# Substitutions in a minibinder against a capsid protein

The target was a capsid protein from an unidentified source, possibly a single domain of it.

Target sequence: MPRRGYKRPRRTKRKYSVQQKAFGFDAAKDTTSQIEVVPSTTTEGTRKVKNITVSATCGPPEAEAPLYWAIVYVPEGTSPGGLNIATTAGQSTGLYEPNQFVMNCGVIDPSAGPIRFWSPLARNLNDGDRIYLLIRHLATVTIPIRTLIRYAIAY

Starting binder: HHDEENEQAQLLQMLQLAIALEAQFEQGMSIEEVEEAAEEFAEETGNPEVEEMMEVFLRLLRRRQ

In silico complex, binder last:
Amino acid sequence: MPRRGYKRPRRTKRKYSVQQKAFGFDAAKDTTSQIEVVPSTTTEGTRKVKNITVSATCGPPEAEAPLYWAIVYVPEGTSPGGLNIATTAGQSTGLYEPNQFVMNCGVIDPSAGPIRFWSPLARNLNDGDRIYLLIRHLATVTIPIRTLIRYAIAY
Amino acid sequence: HHDEENEQAQLLQMLQLAIALEAQFEQGMSIEEVEEAAEEFAEETGNPEVEEMMEVFLRLLRRRQ
């Protein structure tokens, strides 16, 4: 019975555009750096974001410590100033609890040449919602990081 | 027991463990103790991503000796 309204009209109006931006920062020792990947917007409606990839290069060779990282969804009304890769399980940011906000996380070698932070997840965003990359390390030196942020977004 | 929600929880637990182990290593925990804890956690999860990330973590700490 596929003829009686089971077949929906083809609508090819949802178009993803690729966004790219560069961002450089210095990752201080034992400090959670918070990098805005997908900003909030004033445009009403739901955006859909996918294919988040943050390519990065790190200096200098002395940075032989792990980089701890997470990509997180930040709903409207939540303060990004409290986002933290915590050193204990009891911290209130929620990264170490079962939660819907973490889109991926991991440990990566900052000295291994170009590195990548990425998420396999797609996410619907309301206008005030955001996506952040969090980075923390315990190296004894500041690690300068240069990123190229890339994602697909549809309005 | 490798569904996506369980995997994300395991990755978060791995992240917490790794940063705690690095801090303890800097305070004098031996590399052998760090290896034992990391490898036990990775084995208990059975998660290839956790195992891979713990291998990266241990390689980095070994280079600092």

All structures and binding changes described here were computed, not measured.

## I19V/M53L/F57M

In the starting binder, Ile19 packed against target Tyr68, Thr87, Arg136 and Leu138, Met53 against target Gly106, and Phe57 against target Pro66. All told, the I19V/M53L/F57M variant was predicted to bind far more weakly. No reliable pose emerged, and the loss could not be assigned to any one substitution. The starting design remained the template.

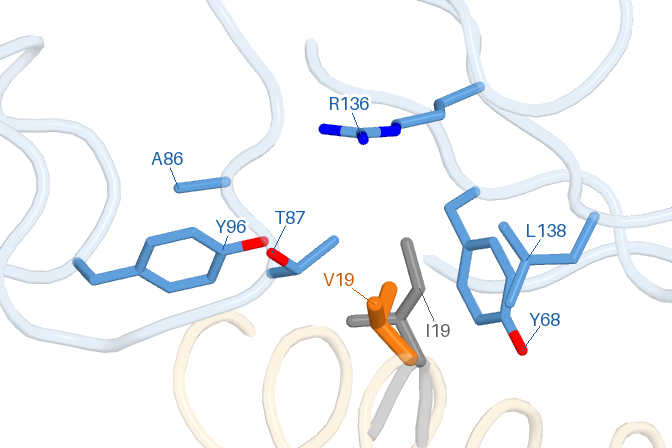
I19V overlaid on the template's pose near target Tyr68, Thr87, Arg136 and Leu138, with the old side chain gray, the new one orange and target residues blue. Each close-up shows one of several predicted models, with close polar atoms joined by dashes; the description keeps to bonds found in a majority of the models.

## E5Q/M53N

Binder Glu5 had no steady contact, while Met53 lay against target Gly106. According to the prediction, E5Q/M53N made the binder better at holding the target. Gln5 grazed target Asn99, and Asn53 kept the Gly106 contact while hydrogen bonding to the backbone of target Val107. Binder Leu12 and Gln16 lost touch with target Cys105 and Ala89, respectively. An amide pairing with a strand's backbone could explain the gain, though neither substitution was tested alone. This candidate became the template.

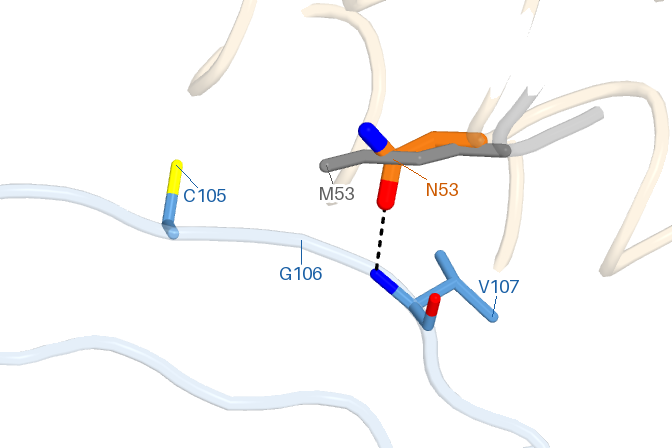
M53N beside target Cys105, Gly106 and Val107.

## F57Q

Phe57, on the binder's third helix, rested on target Pro66 and Tyr68. The computed verdict on F57Q was that binding worsened greatly, with no dependable pose. Aromatic rings stack well against proline and tyrosine, and a flexible polar amide probably could not cover that surface. Phe57 stayed.

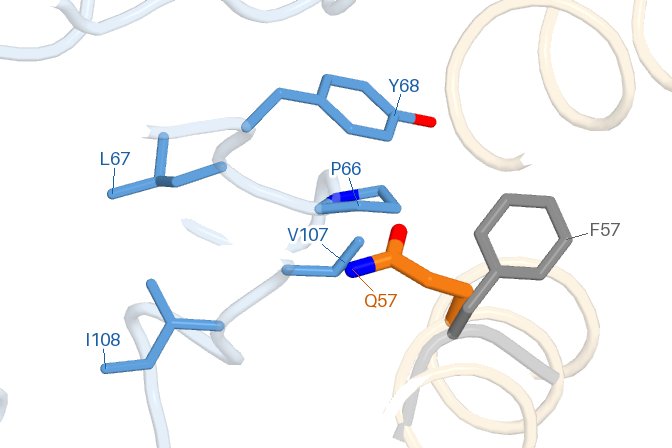
F57Q overlaid on the template's pose near target Pro66 and Tyr68.

## Q8L

Binder Gln8 only brushed target Asn99, Val102, Met103, Asn104 and Leu121. Predicted binding after Q8L was stronger. Leu8 brushed the same residues, so the contacts did not explain the gain. Leucine may have suited this partly hydrophobic edge or steadied the first helix. Q8L joined the template.

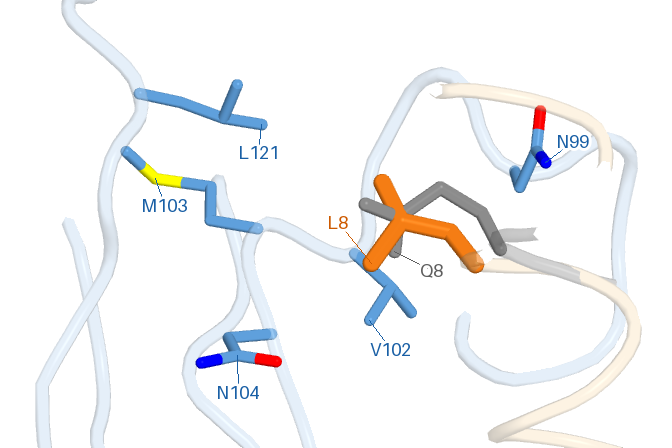
Q8L facing target Asn99, Val102, Met103, Asn104 and Leu121.

## L12F

Binder Leu12 sat against target Leu95 and Tyr96. Introduced into this binder, L12F was a predicted setback for binding. Phe12 kept Leu95 and traded Tyr96 for target Val102 and Cys105, while binder Ile19, Ala20 and Leu61 lost target Leu138, Thr87 and Pro66, respectively. In this background, the larger ring may have shifted the binder's seating. Leu12 was retained.

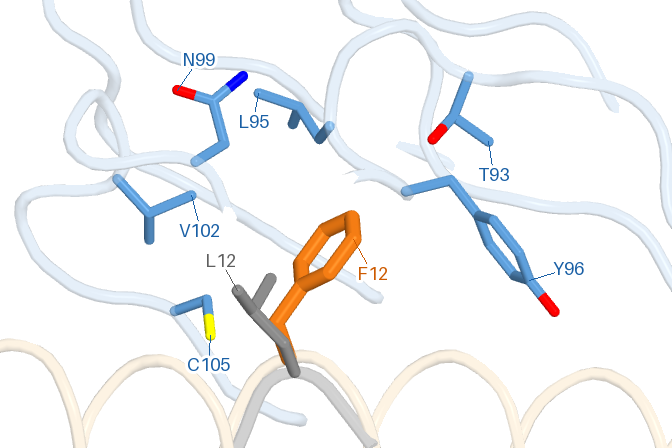
L12F among target Leu95, Tyr96, Val102 and Cys105.

## Q16V

Binder Gln16 touched target Thr87 and Tyr96. All told, the Q16V variant bound about the same in the model. Val16 met target Thr88 and Ala89 instead, and binder Asn53 gained packing against target Val107. Binder Ile19 lost target Arg136 and Leu138, and Ala20 lost target Thr87. The changes may have offset each other, and the template stood.

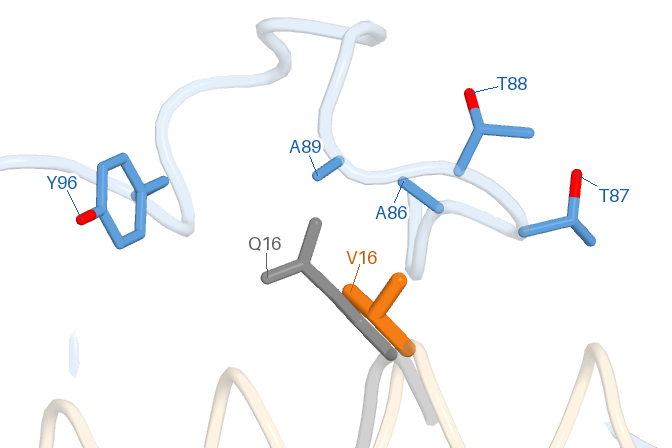
Q16V near target Thr87, Thr88, Ala89 and Tyr96.

## N53S

Binder Asn53 hydrogen bonded to the backbone of target Val107. According to the prediction, N53S made the binder worse at holding the target. Ser53 made only glancing contact with Val107 and was probably too short to form the bond. Asn53 stayed.

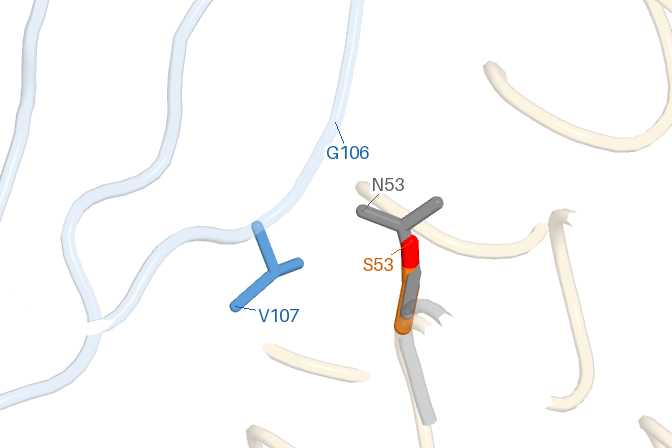
N53S beside target Gly106 and Val107.

## L15F/E22I

Binder Leu15 nestled against target Tyr68, Ile85 and Gly106. Binder Glu22 lay on target Pro66 and Leu138 and hydrogen bonded to Tyr68. The predicted verdict on L15F/E22I was much worse binding, without a credible pose. Phenylalanine may have crowded its site, and isoleucine's side chain cannot hydrogen bond, but these effects were not separated. Neither substitution was kept.

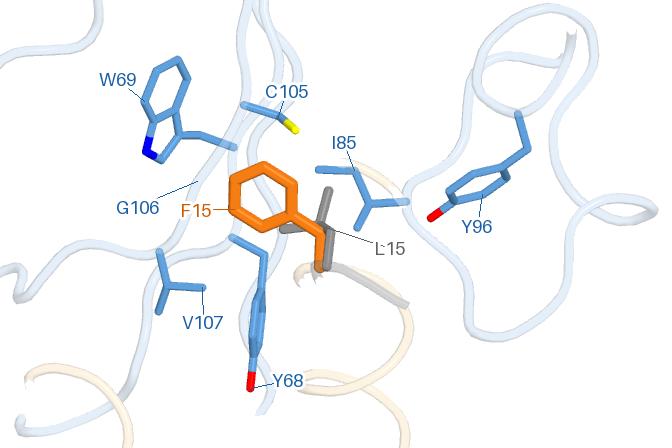
L15F overlaid on the template's pose near target Tyr68, Ile85 and Gly106.

## A23R

Binder Ala23 made only faint contact with target Leu138. Computed binding after A23R was far weaker, and the model found no convincing pose. So light a contact explained little, though a long, charged side chain may have lacked room there. Ala23 remained.

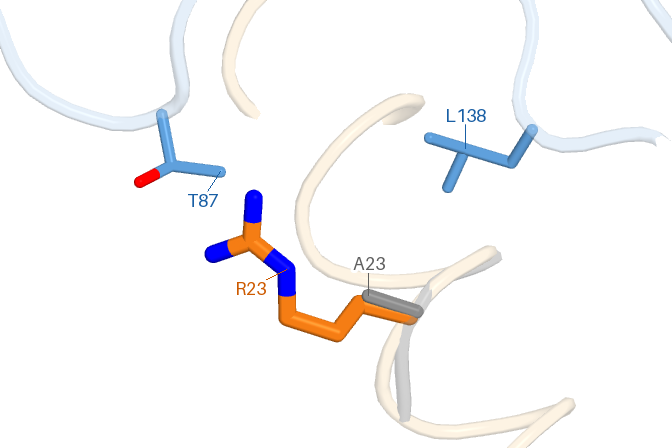
A23R overlaid on the template's pose near target Thr87 and Leu138.

## A20I/F57K/L60Y

Binder Ala20 touched target Thr87, Phe57 covered target Pro66 and Tyr68, and Leu60 lay along target Glu64, Ala65, Pro66 and Asp109. Introduced together, A20I/F57K/L60Y were a major setback for predicted binding. No trustworthy pose resulted. Losing the Phe57 ring might have sufficed, as F57Q suggested, but the other substitutions could have contributed. All were discarded.

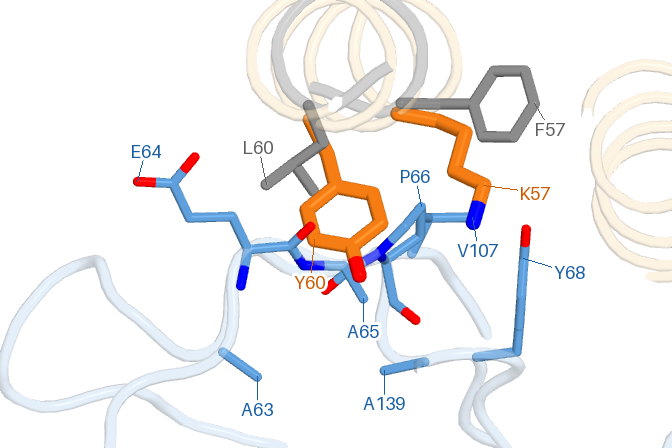
L60Y and F57K overlaid on the template's pose near target Glu64, Ala65, Pro66 and Tyr68.

## E4M/L60Y

Binder Glu4 grazed target Leu121, and Leu60 bridged the target's Pro66 loop and Asp109. All told, the E4M/L60Y variant was expected to bind much more weakly. Met4 reached target Pro120, and binder Leu8 settled against target Met103. Tyr60 hydrogen bonded to the backbone of target Glu64 and Ala65 but left Asp109, while binder Phe57 and Leu61 both lost target Pro66. The tyrosine may have pried its neighbors off the proline, although it was not tested alone. The template was unchanged.

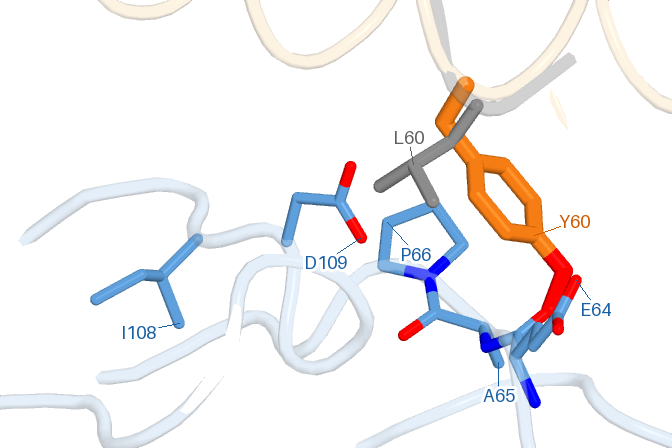
L60Y near target Glu64, Ala65, Pro66 and Asp109.

## E22V

Binder Glu22 combined packing against target Pro66 and Leu138 with a hydrogen bond to target Tyr68. According to the prediction, E22V made the binder far worse at holding the target. No reliable pose was found. Valine lacks glutamate's reach and polar tip and is less favorable in a helix, any of which could have mattered. Glu22 stayed.

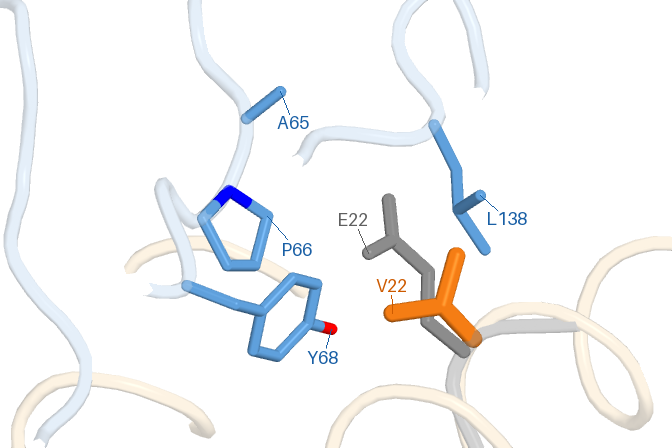
E22V overlaid on the template's pose near target Pro66, Tyr68 and Leu138.

## L60H

Binder Leu60 packed against target Glu64, Ala65, Pro66 and Asp109. The modelled verdict on L60H was that binding worsened sharply. His60 kept Ala65 and Pro66, lost Glu64 and hydrogen bonded to Asp109. Binder Arg63 gained a hydrogen bond to target Ser111, and Leu8 gained packing against target Val102. As with tyrosine, new polar bonds apparently could not replace leucine's nonpolar fit. Leu60 was retained.

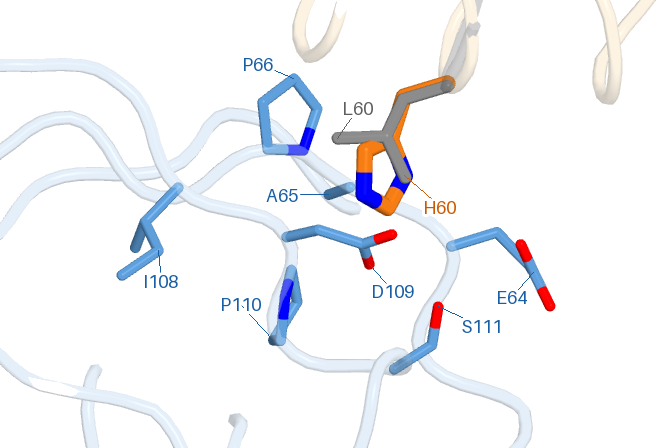
L60H among target Glu64, Ala65, Pro66, Asp109 and Ser111.

## A9S

Binder Ala9 just reached target Asn99. Predicted binding after A9S was essentially the same. Ser9 was equally peripheral, and binder Ala20 lost its contact with target Thr87. The added hydroxyl apparently found no useful partner, and the template kept Ala9.

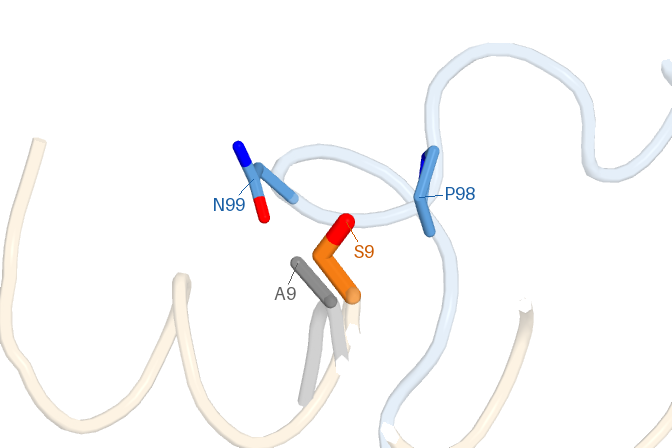
A9S near target Pro98 and Asn99.

## E22W

Binder Glu22 lay against target Pro66 and Leu138, hydrogen bonded to target Tyr68. Introduced into this binder, E22W was a severe setback for computed binding. It yielded no dependable pose. With both a small and a large hydrophobic replacement faring badly, the site seemed to need glutamate's slender shape and hydrogen bond acceptor. Glu22 was kept.

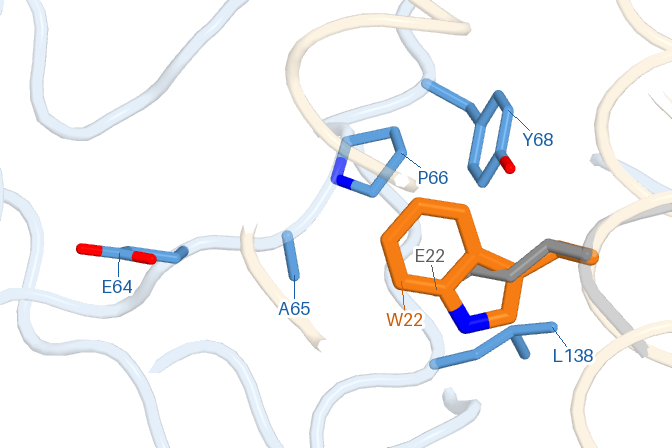
E22W overlaid on the template's pose near target Pro66, Tyr68 and Leu138.

## Q5S/L60H/R64N

In this template, binder Gln5 touched target Asn99 and bonded to it through its own backbone. Binder Leu60 lay on the target's Pro66 loop and Asp109, and binder Arg64 skimmed that loop. All told, the Q5S/L60H/R64N variant was predicted to bind far more weakly. Ser5 had no steady contact, Asn64 only grazed target Ala63 and Glu64, and His60 left Asp109 and bonded to the backbone of target Ala65. Binder Phe57 and Leu61 lost target Pro66, and Phe57 also lost target Tyr68. L60H had been damaging alone and could account for the result. Nothing was carried forward.

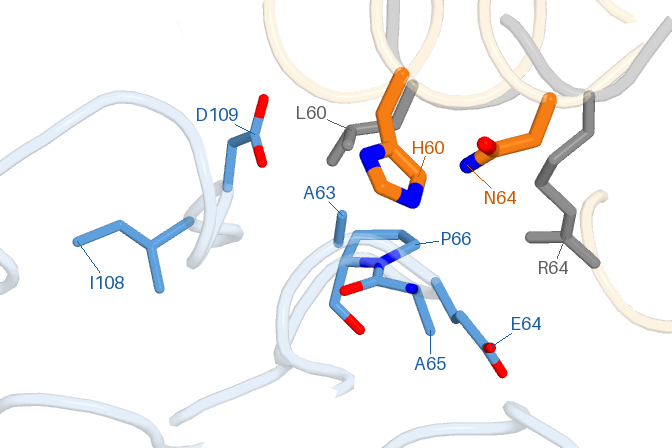
L60H and R64N near target Ala63, Glu64, Ala65, Pro66 and Asp109.

## Q13R/E26Q/E43R

Binder Gln13, Glu26 and Glu43 all lacked steady target contacts. According to the prediction, Q13R/E26Q/E43R made the binder better at holding the target. Gln26 hydrogen bonded to the backbone of target Leu138, while neither arginine made steady contact. Binder Ala18 lost its backbone hydrogen bond to target Tyr68, and Ala20 lost target Thr87. Unlike glutamate, glutamine can donate a hydrogen bond, which may have helped, but so might the binder's reduced negative charge. All three substitutions entered the template.

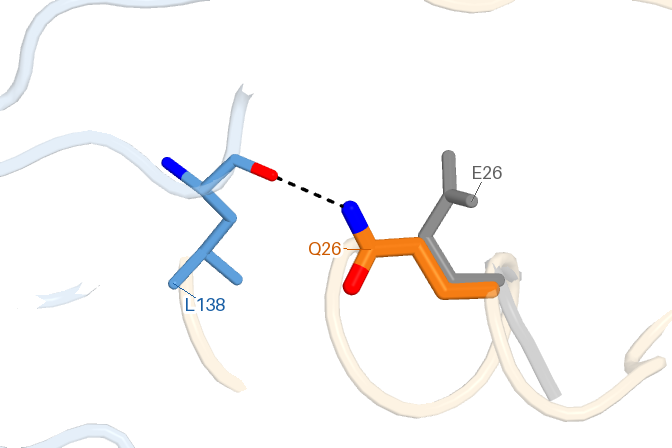
E26Q beside target Leu138.

## I19K/E22I

Binder Ile19 packed against target Tyr68, Thr87, Arg136 and Leu138, one helical turn from Glu22 and its hydrogen bond to Tyr68. The predicted verdict on I19K/E22I was greatly worsened binding, with no credible pose. Lysine would have put a positive charge near target Arg136, and isoleucine would have removed the hydrogen bond. Either could have been responsible, and neither was kept.

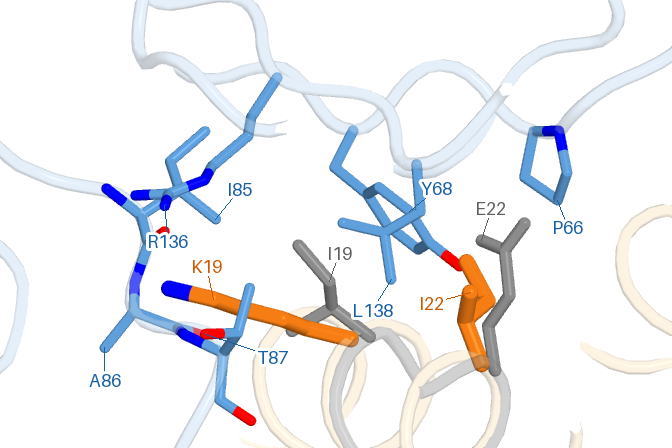
I19K and E22I overlaid on the template's pose near target Pro66, Tyr68, Arg136 and Leu138.

## L12F/N53Q

Binder Leu12 now touched target Leu95, Tyr96, Val102 and Cys105, and Asn53 bonded to the backbone of target Val107. Computed binding after L12F/N53Q was about the same. Gln53 preserved that bond, Phe12 traded Tyr96 for target Pro98, and binder Leu8 gained target Met103 and Asn104. Binder Leu15, Val56 and Phe57 lost target Gly106, Ile108 and Tyr68, respectively. Since L12F had earlier been unfavorable alone, either N53Q or the updated template may have compensated. The template stood.

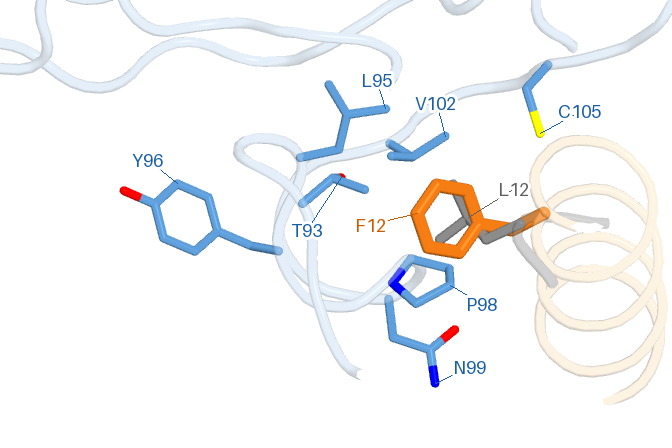
L12F among target Leu95, Tyr96, Pro98, Val102 and Cys105.

## The resulting design

The best design came from the Q13R/E26Q/E43R candidate and also carried E5Q, Q8L and M53N. It was predicted to bind far better than the starting binder, through a confidently modelled interface.

Final binder: HHDEQNELAQLLRMLQLAIALEAQFQQGMSIEEVEEAAEEFARETGNPEVEENMEVFLRLLRRRQ

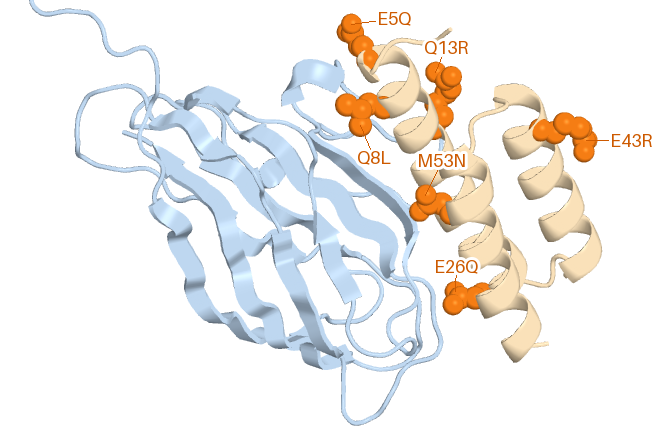
The whole final complex, with the target pale blue, the binder pale orange and the side chains that differ from the start as orange spheres.

## What the predictions favored for this target

The predictions favored a largely nonpolar core. On the binder's first helix, Leu15, Ala18 and Ile19 surrounded target Tyr68, and Leu12 covered the patch around target Leu95. On the third, aromatic Phe57 and aliphatic Leu60 and Leu61 enclosed target Pro66.

Polar groups were favored where they had specific partners: binder Glu22 with target Tyr68, and an amide at position 53 long enough to reach the backbone of target Val107. Binder Gln26 also bonded to the backbone of target Leu138, and Arg63 formed a salt bridge with target Asp109, though neither was tested alone. Predicted gains came from the margins, including leucine at binder position 8, while positions 9 and 16 tolerated the substitutions tried.

The predictions argued against hydrophobic replacements for binder Glu22, removing the Phe57 ring, polar rings at position 60, arginine at 23 and serine at 53. New hydrogen bonds did not rescue candidates that disturbed the packing around the target's Pro66 loop.